# Designing a minibinder against a Bifidobacterium response regulator

The target was a two-component response regulator from Bifidobacterium, and the sequence used may represent only one domain of the protein.

Target sequence: MRDTSMRTTLRIGVLDNDNLSVEYMKALLGRLNRRDEVSLDVWGSSDVATAIHRCCFDAHRTDVLFLDMALSGMDGVGVCRSIREMRSRCAVVGMTSYHMDTYRKPLRDAGGQALLDKKRLVEELPEVLAVVSRGSCYPVDGDFLTVEQSLASGSDCRQVRPLSESEKRVIAMTLGGMPASRIARELGIAESTVFSYHRNIKDKMGKRTWSDVLDEFRSLHLF

Starting design, a 64-residue minibinder: SVILFIRFLLKLAARKFKITKKDKNEKSREKLKKYLIKALKKHGISVDQKNLAKVEFVIKEYFQ

The site comprised target residues V48, A49, T50, I52, H53, F57, S82 and M86 in helices, and D47, G73 and M74 in loops. It was largely nonpolar, with a few polar groups and an acidic side chain at D47.

Every structure and every effect on binding described here came from computation, not experiment. Each trial made substitutions in the best binder so far, called the reference, and was compared with it. The starting design was the initial reference.

## Trial 1: L4W/H43L

L4W/H43L was predicted to weaken binding greatly. In the reference, L4 on the binder's first helix lay against target F57 and M86, while H43 on the second helix met target A49, T50 and H53. The variant could not be placed reliably, so its new contacts were unknown. Tryptophan may have been too bulky, or leucine poorly suited to polar neighbors.

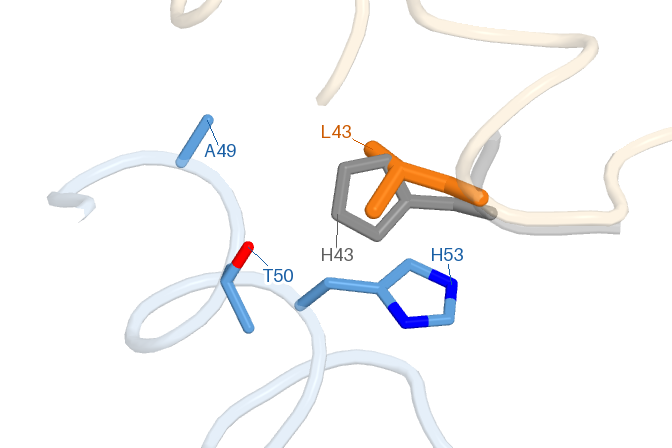
Binder H43L near target A49, T50 and H53, with the old side chain gray, the new one orange and target residues blue. Dashes in these pictures mark polar contacts in a single prediction; the description keeps to bonds found in a majority of the models.

## Trial 2: S1P/F8L/Q64K

Predicted affinity fell sharply with S1P/F8L/Q64K. Binder F8 had sat in the middle of the first helix's contact face, among target V48, I52, M74, S82 and M86. At the chain ends, S1 had only grazed target F57 and Q64 had no lasting contact. No dependable binding arrangement emerged. Underfilling the space around F8 was the likeliest cause, although that substitution was not isolated.

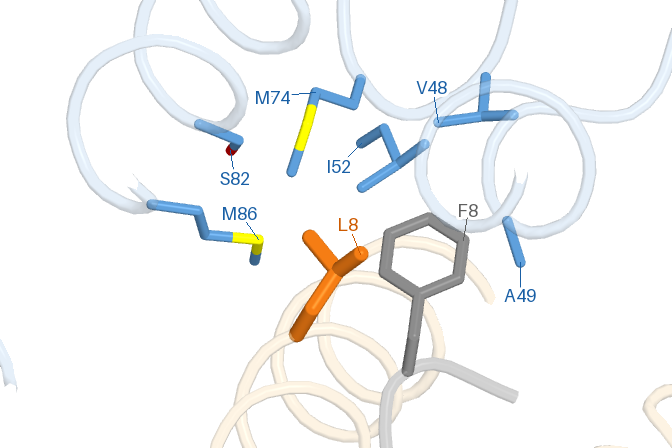
Binder F8L among target V48, A49, I52, M74, S82 and M86.

## Trial 3: L12M/K42I/I45V

The L12M/K42I/I45V variant was predicted to bind much worse. Binder L12 had covered target V48, A49 and M74, K42 had formed a salt bridge with target D47, and I45, in a loop, had brushed target H53. The variant's position was uncertain. Isoleucine cannot form a salt bridge, which may have mattered, as may the exchange of branched leucine for flexible methionine.

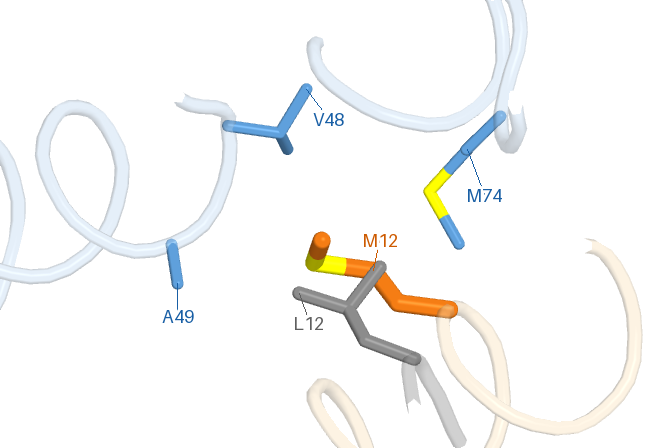
Binder L12M beside target V48, A49 and M74.

## Trial 4: L4Q/F5Y

L4Q/F5Y lowered predicted affinity. Binder L4 and F5 had shared target F57, with L4 also reaching M86 and F5 reaching I52 and H53. Both substitutions added polarity, and the resulting complex was too uncertain to interpret. Glutamine replaced a greasy side chain with an amide, whereas tyrosine kept the aromatic ring, so L4Q seemed the more disruptive change.

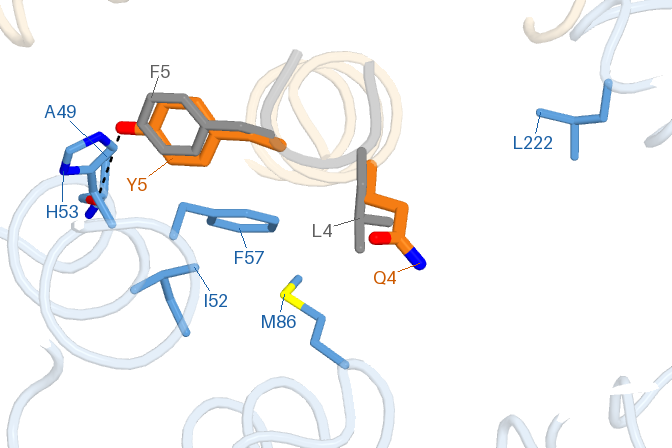
Binder L4Q/F5Y near target A49, I52, H53, F57 and M86.

## Trial 5: R7E/L9W/E61D

With R7E/L9W/E61D, binding was predicted to weaken substantially. Neither R7 on the binder's first helix nor E61 on its third had held a target contact, and L9 had only skimmed target A49. Those contacts did not explain the result, and the variant had no clear placement. A large tryptophan might have crowded the interface or the binder's own core.

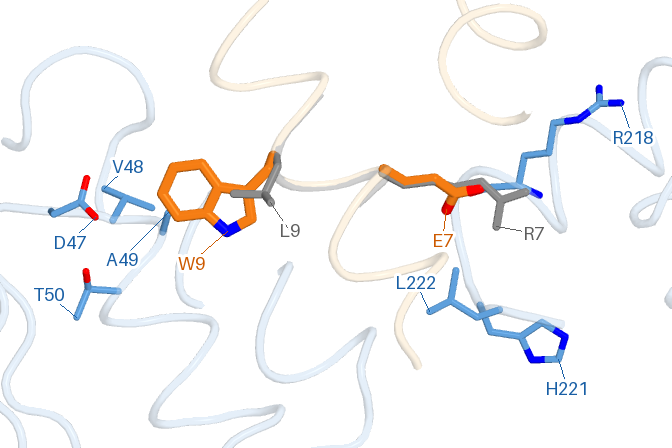
Binder R7E/L9W with target D47, V48, A49, T50, R218, H221 and L222.

## Trial 6: L4K/L12F

L4K/L12F was predicted to bind worse than the reference. Both binder leucines had rested on nonpolar target surfaces, L4 on F57 and M86, and L12 on V48, A49 and M74. The new contacts could not be established. Burying lysine's charge would be costly, and a rigid phenylalanine might not fit where leucine had, so either could have been responsible.

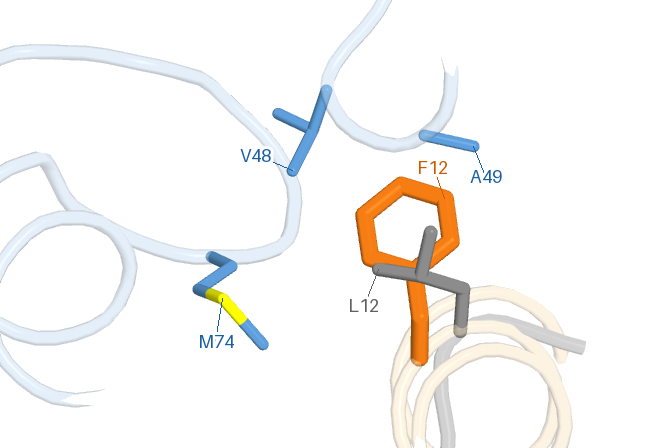
Binder L12F next to target V48, A49 and M74.

## Trial 7: I3L

I3L was predicted to strengthen binding. Position 3, near the start of the binder's first helix, made no sustained contact with the target as either residue, so contacts did not account for the gain. Leucine generally favors helices more than isoleucine does and may have steadied the segment carrying L4 and F5. This variant became the reference.

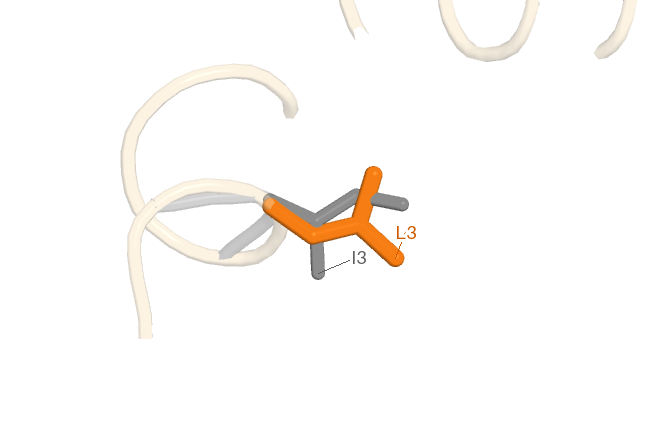
Binder I3L, with no target residue near enough to be drawn.

## Trial 8: K11Y/K42F

K11Y/K42F brought a large fall in predicted affinity. Binder K11 had leaned on target M74, presumably through its hydrocarbon stem, while K42 had paired with target D47. The variant lacked a trustworthy placement. As in trial 3, the charge needed for that salt bridge was gone, but the tyrosine beside M74 could also have contributed.

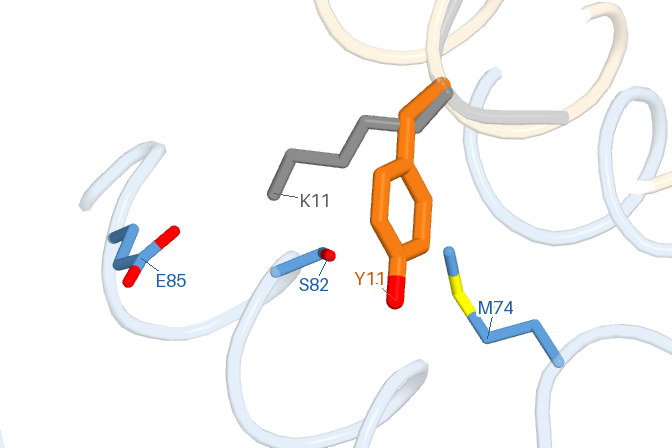
Binder K11Y near target M74, S82 and E85.

## Trial 9: F5L/K11Y/L12F

Binding was predicted to be far weaker with F5L/K11Y/L12F. Binder F5 had contacted target I52, H53 and F57, and both K11 and L12 had touched target M74. The model left the new interface unresolved. Removing a ring at one end of the contact face while adding two at the other may have spoiled the fit, even with K42 retained.

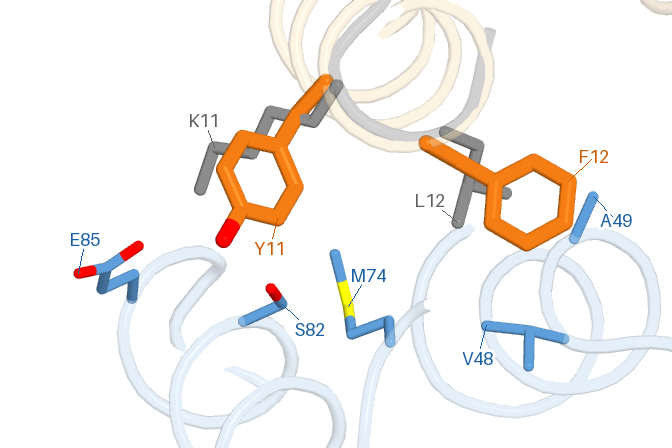
Binder K11Y/L12F near target V48, A49, M74, S82 and E85.

## Trial 10: F5I

F5I alone was predicted to weaken binding severely. The binder's phenylalanine ring had lain against target I52, H53 and F57, and with isoleucine there was no reliable model of the complex. Since isoleucine is also hydrophobic, this isolated substitution suggested that position 5 needed more than greasiness, probably a broad, flat ring against the target's histidine and phenylalanine.

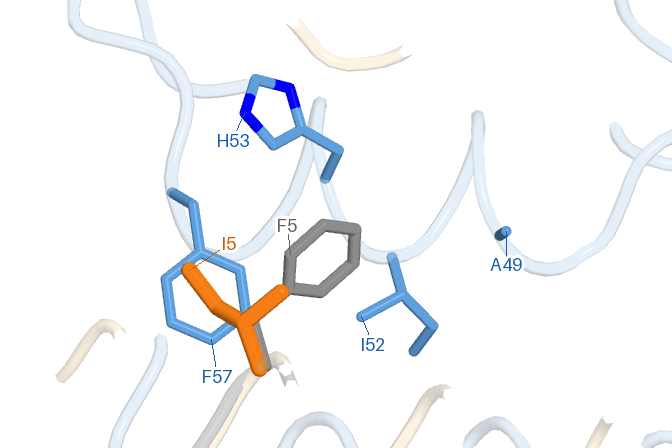
Binder F5I beside target A49, I52, H53 and F57.

## Trial 11: F8W

Predicted affinity dropped steeply with F8W. Binder F8 had nestled among target V48, I52, M74, S82 and M86, whereas the tryptophan variant found no well-defined position. Aromatic character was preserved, so size or shape was probably at fault. Together with the less conclusive F8L result in trial 2, this suggested a space closely matched to phenylalanine.

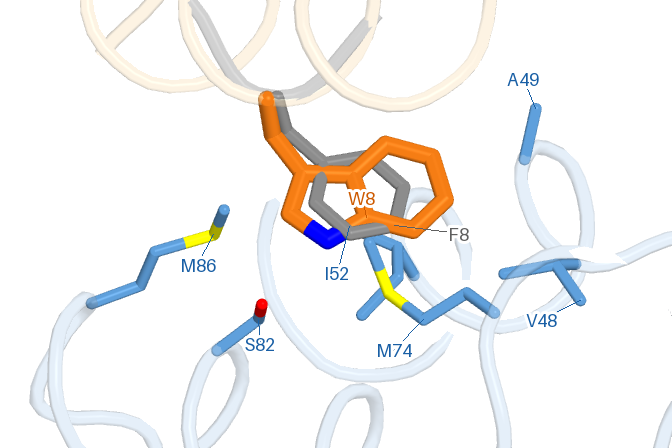
Binder F8W among target V48, A49, I52, M74, S82 and M86.

## Trial 12: K11V/R15V

K11V/R15V was predicted to weaken binding. Binder K11 had touched target M74, and R15, one helical turn further on, had lain against target G73 and hydrogen-bonded to its backbone. Where the variant sat was unclear. The short valines may have failed to reach this target loop, and valine is also a relatively poor helix former.

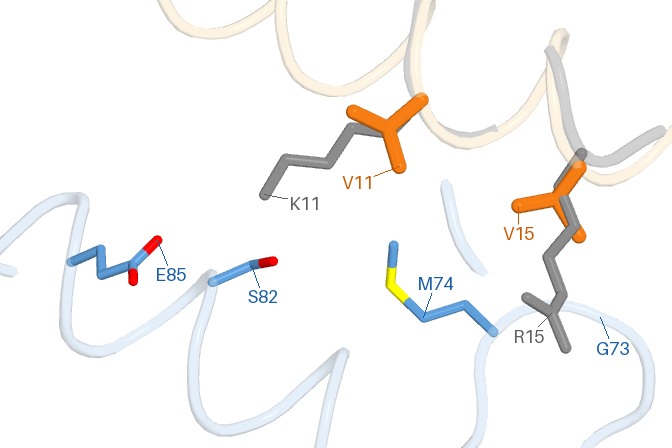
Binder K11V/R15V near target G73, M74, S82 and E85.

## Trial 13: F5Y/L9F

The F5Y/L9F pair was predicted to bind far worse. Binder F5 had engaged target I52, H53 and F57, while L9, a turn away, had been at the margin of contact with target A49. No credible placement was obtained. Enlarging both neighbors could have caused crowding, echoing L9W in trial 5, but their effects could not be separated here.

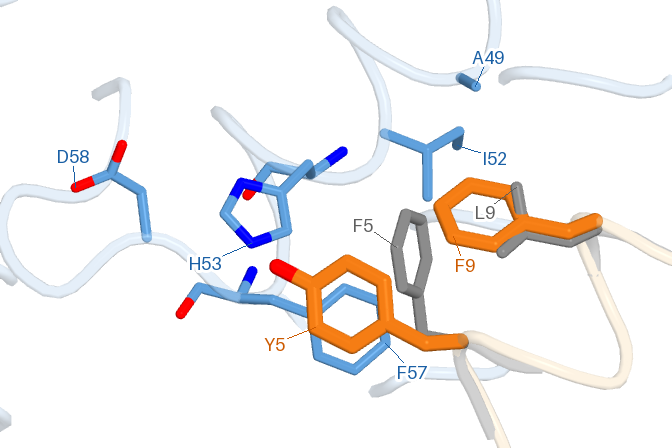
Binder F5Y/L9F near target A49, I52, H53, F57 and D58.

## Trial 14: L9I/R15E

L9I/R15E reduced predicted affinity by a wide margin. Binder L9 had made only slight contact with target A49, and R15 had both touched and hydrogen-bonded to target G73. The variant's contacts remained undetermined. A negative charge may have been unwelcome against the target loop, or isoleucine's branching close to the backbone may have disturbed the binder's helix.

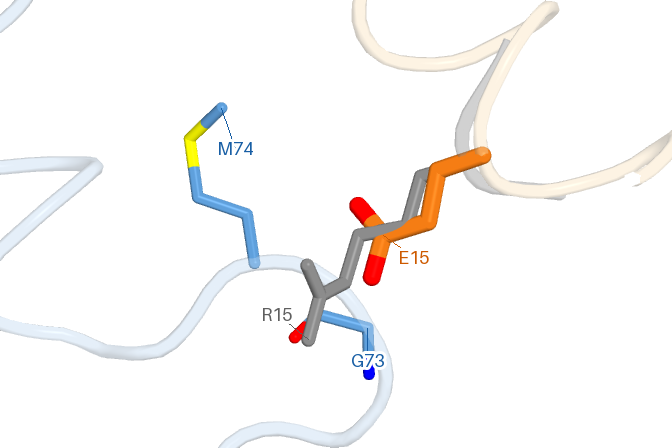
Binder R15E beside target G73 and M74.

## Trial 15: S1D/L12F

S1D/L12F was predicted to weaken binding greatly. Binder S1 had been peripheral, just reaching target F57, whereas L12 had fitted against target V48, A49 and M74. The new complex was poorly defined. L12F had also accompanied the predicted losses in trials 6 and 9, which made excess bulk at position 12 a reasonable suspect, though it was never tested alone.

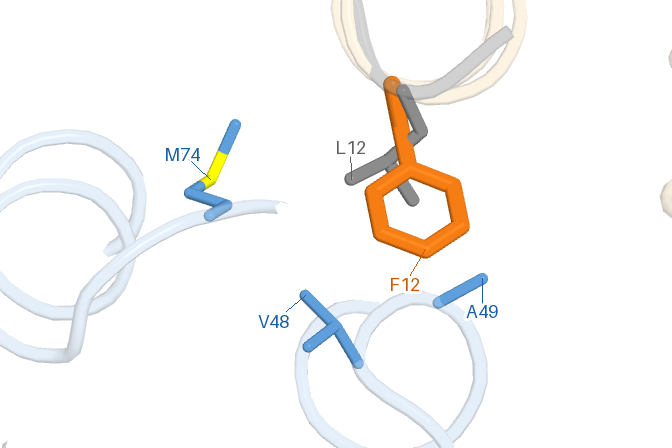
Binder L12F against target V48, A49 and M74.

## Trial 16: F5Y/H43N

Predicted affinity rose with F5Y/H43N. Binder Y5 kept the phenylalanine's contacts with target I52, H53 and F57 and added a hydrogen bond to the backbone of target A49. N43 still touched target H53 but gave up the histidine's contacts with A49 and T50, while binder L9 now settled against A49.

F5Y had been part of the predicted losses in trials 4 and 13, so its context evidently mattered. The smaller asparagine may have made room for the tyrosine hydroxyl, but neither substitution could take sole credit. Both joined I3L in the new reference.

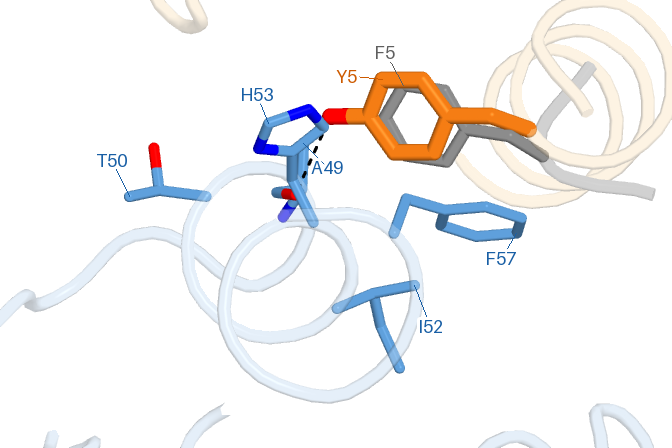
Binder F5Y with target A49, T50, I52, H53 and F57.

## Trial 17: R15I/K31I/F57Y

R15I/K31I/F57Y was predicted to bind better. In the current reference, binder R15 touched target M74 and no longer hydrogen-bonded to G73. Its replacement, I15, lay against both G73 and M74. Binder positions 31 and 57, on the second and third helices, had no consistent target contact before or after.

Isoleucine may have covered the loop better than the shorter valine or charged glutamate tried earlier, although none was tested alone and the other two substitutions could have acted through the binder's fold. All three were kept.

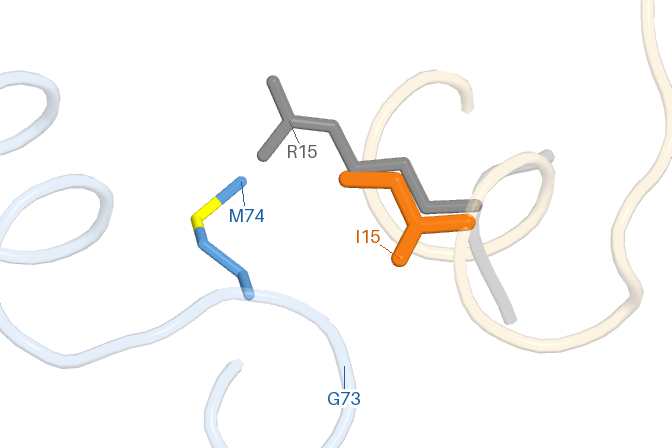
Binder R15I beside target G73 and M74.

## The final design and what the target wants

The best design overall, from trial 17, carried I3L/F5Y/R15I/K31I/H43N/F57Y. It was predicted to bind far better than the starting design, and its interface was modelled with confidence.

Final sequence: SVLLYIRFLLKLAAIKFKITKKDKNEKSREILKKYLIKALKKNGISVDQKNLAKVEYVIKEYFQ

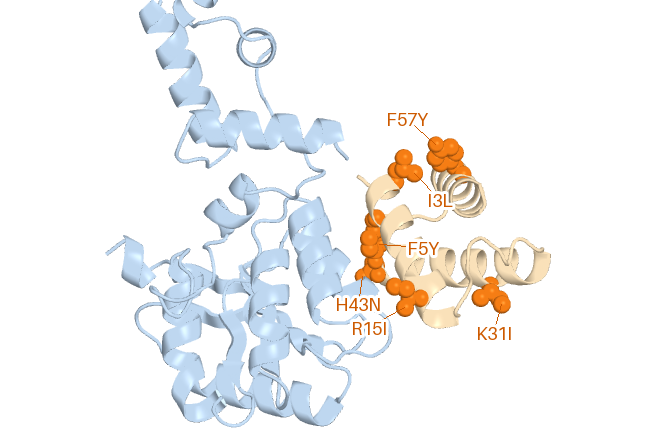
The final complex, with the target pale blue, the binder pale orange and side chains that differ from the start as orange spheres.

The predictions favored a closely fitted, mostly nonpolar face on the binder's first helix. The clearest preferences were for phenylalanine at position 8, among target V48, I52, M74, S82 and M86, and an aromatic ring at position 5, against target I52, H53 and F57. Tyrosine there added a hydrogen bond to the target's A49 backbone when paired with the small, polar N43 beside target H53.

Around that center, the favored binder kept leucines at position 4 against target F57 and M86, at 9 against A49, and at 12 against V48, A49 and M74. Binder K11 and the nonpolar I15 covered the target's M74 loop, and the positive K42 paired with target D47. Away from the interface, leucine was preferred to isoleucine at binder position 3.

The predictions argued most directly against F5I and F8W. With less certainty, because the substitutions came in groups, they also discouraged polar or bulky residues at binder position 4, a smaller residue at 8, aromatic rings at 9, 11 or 12, a negative charge at 15, and loss of the positive charge at 42.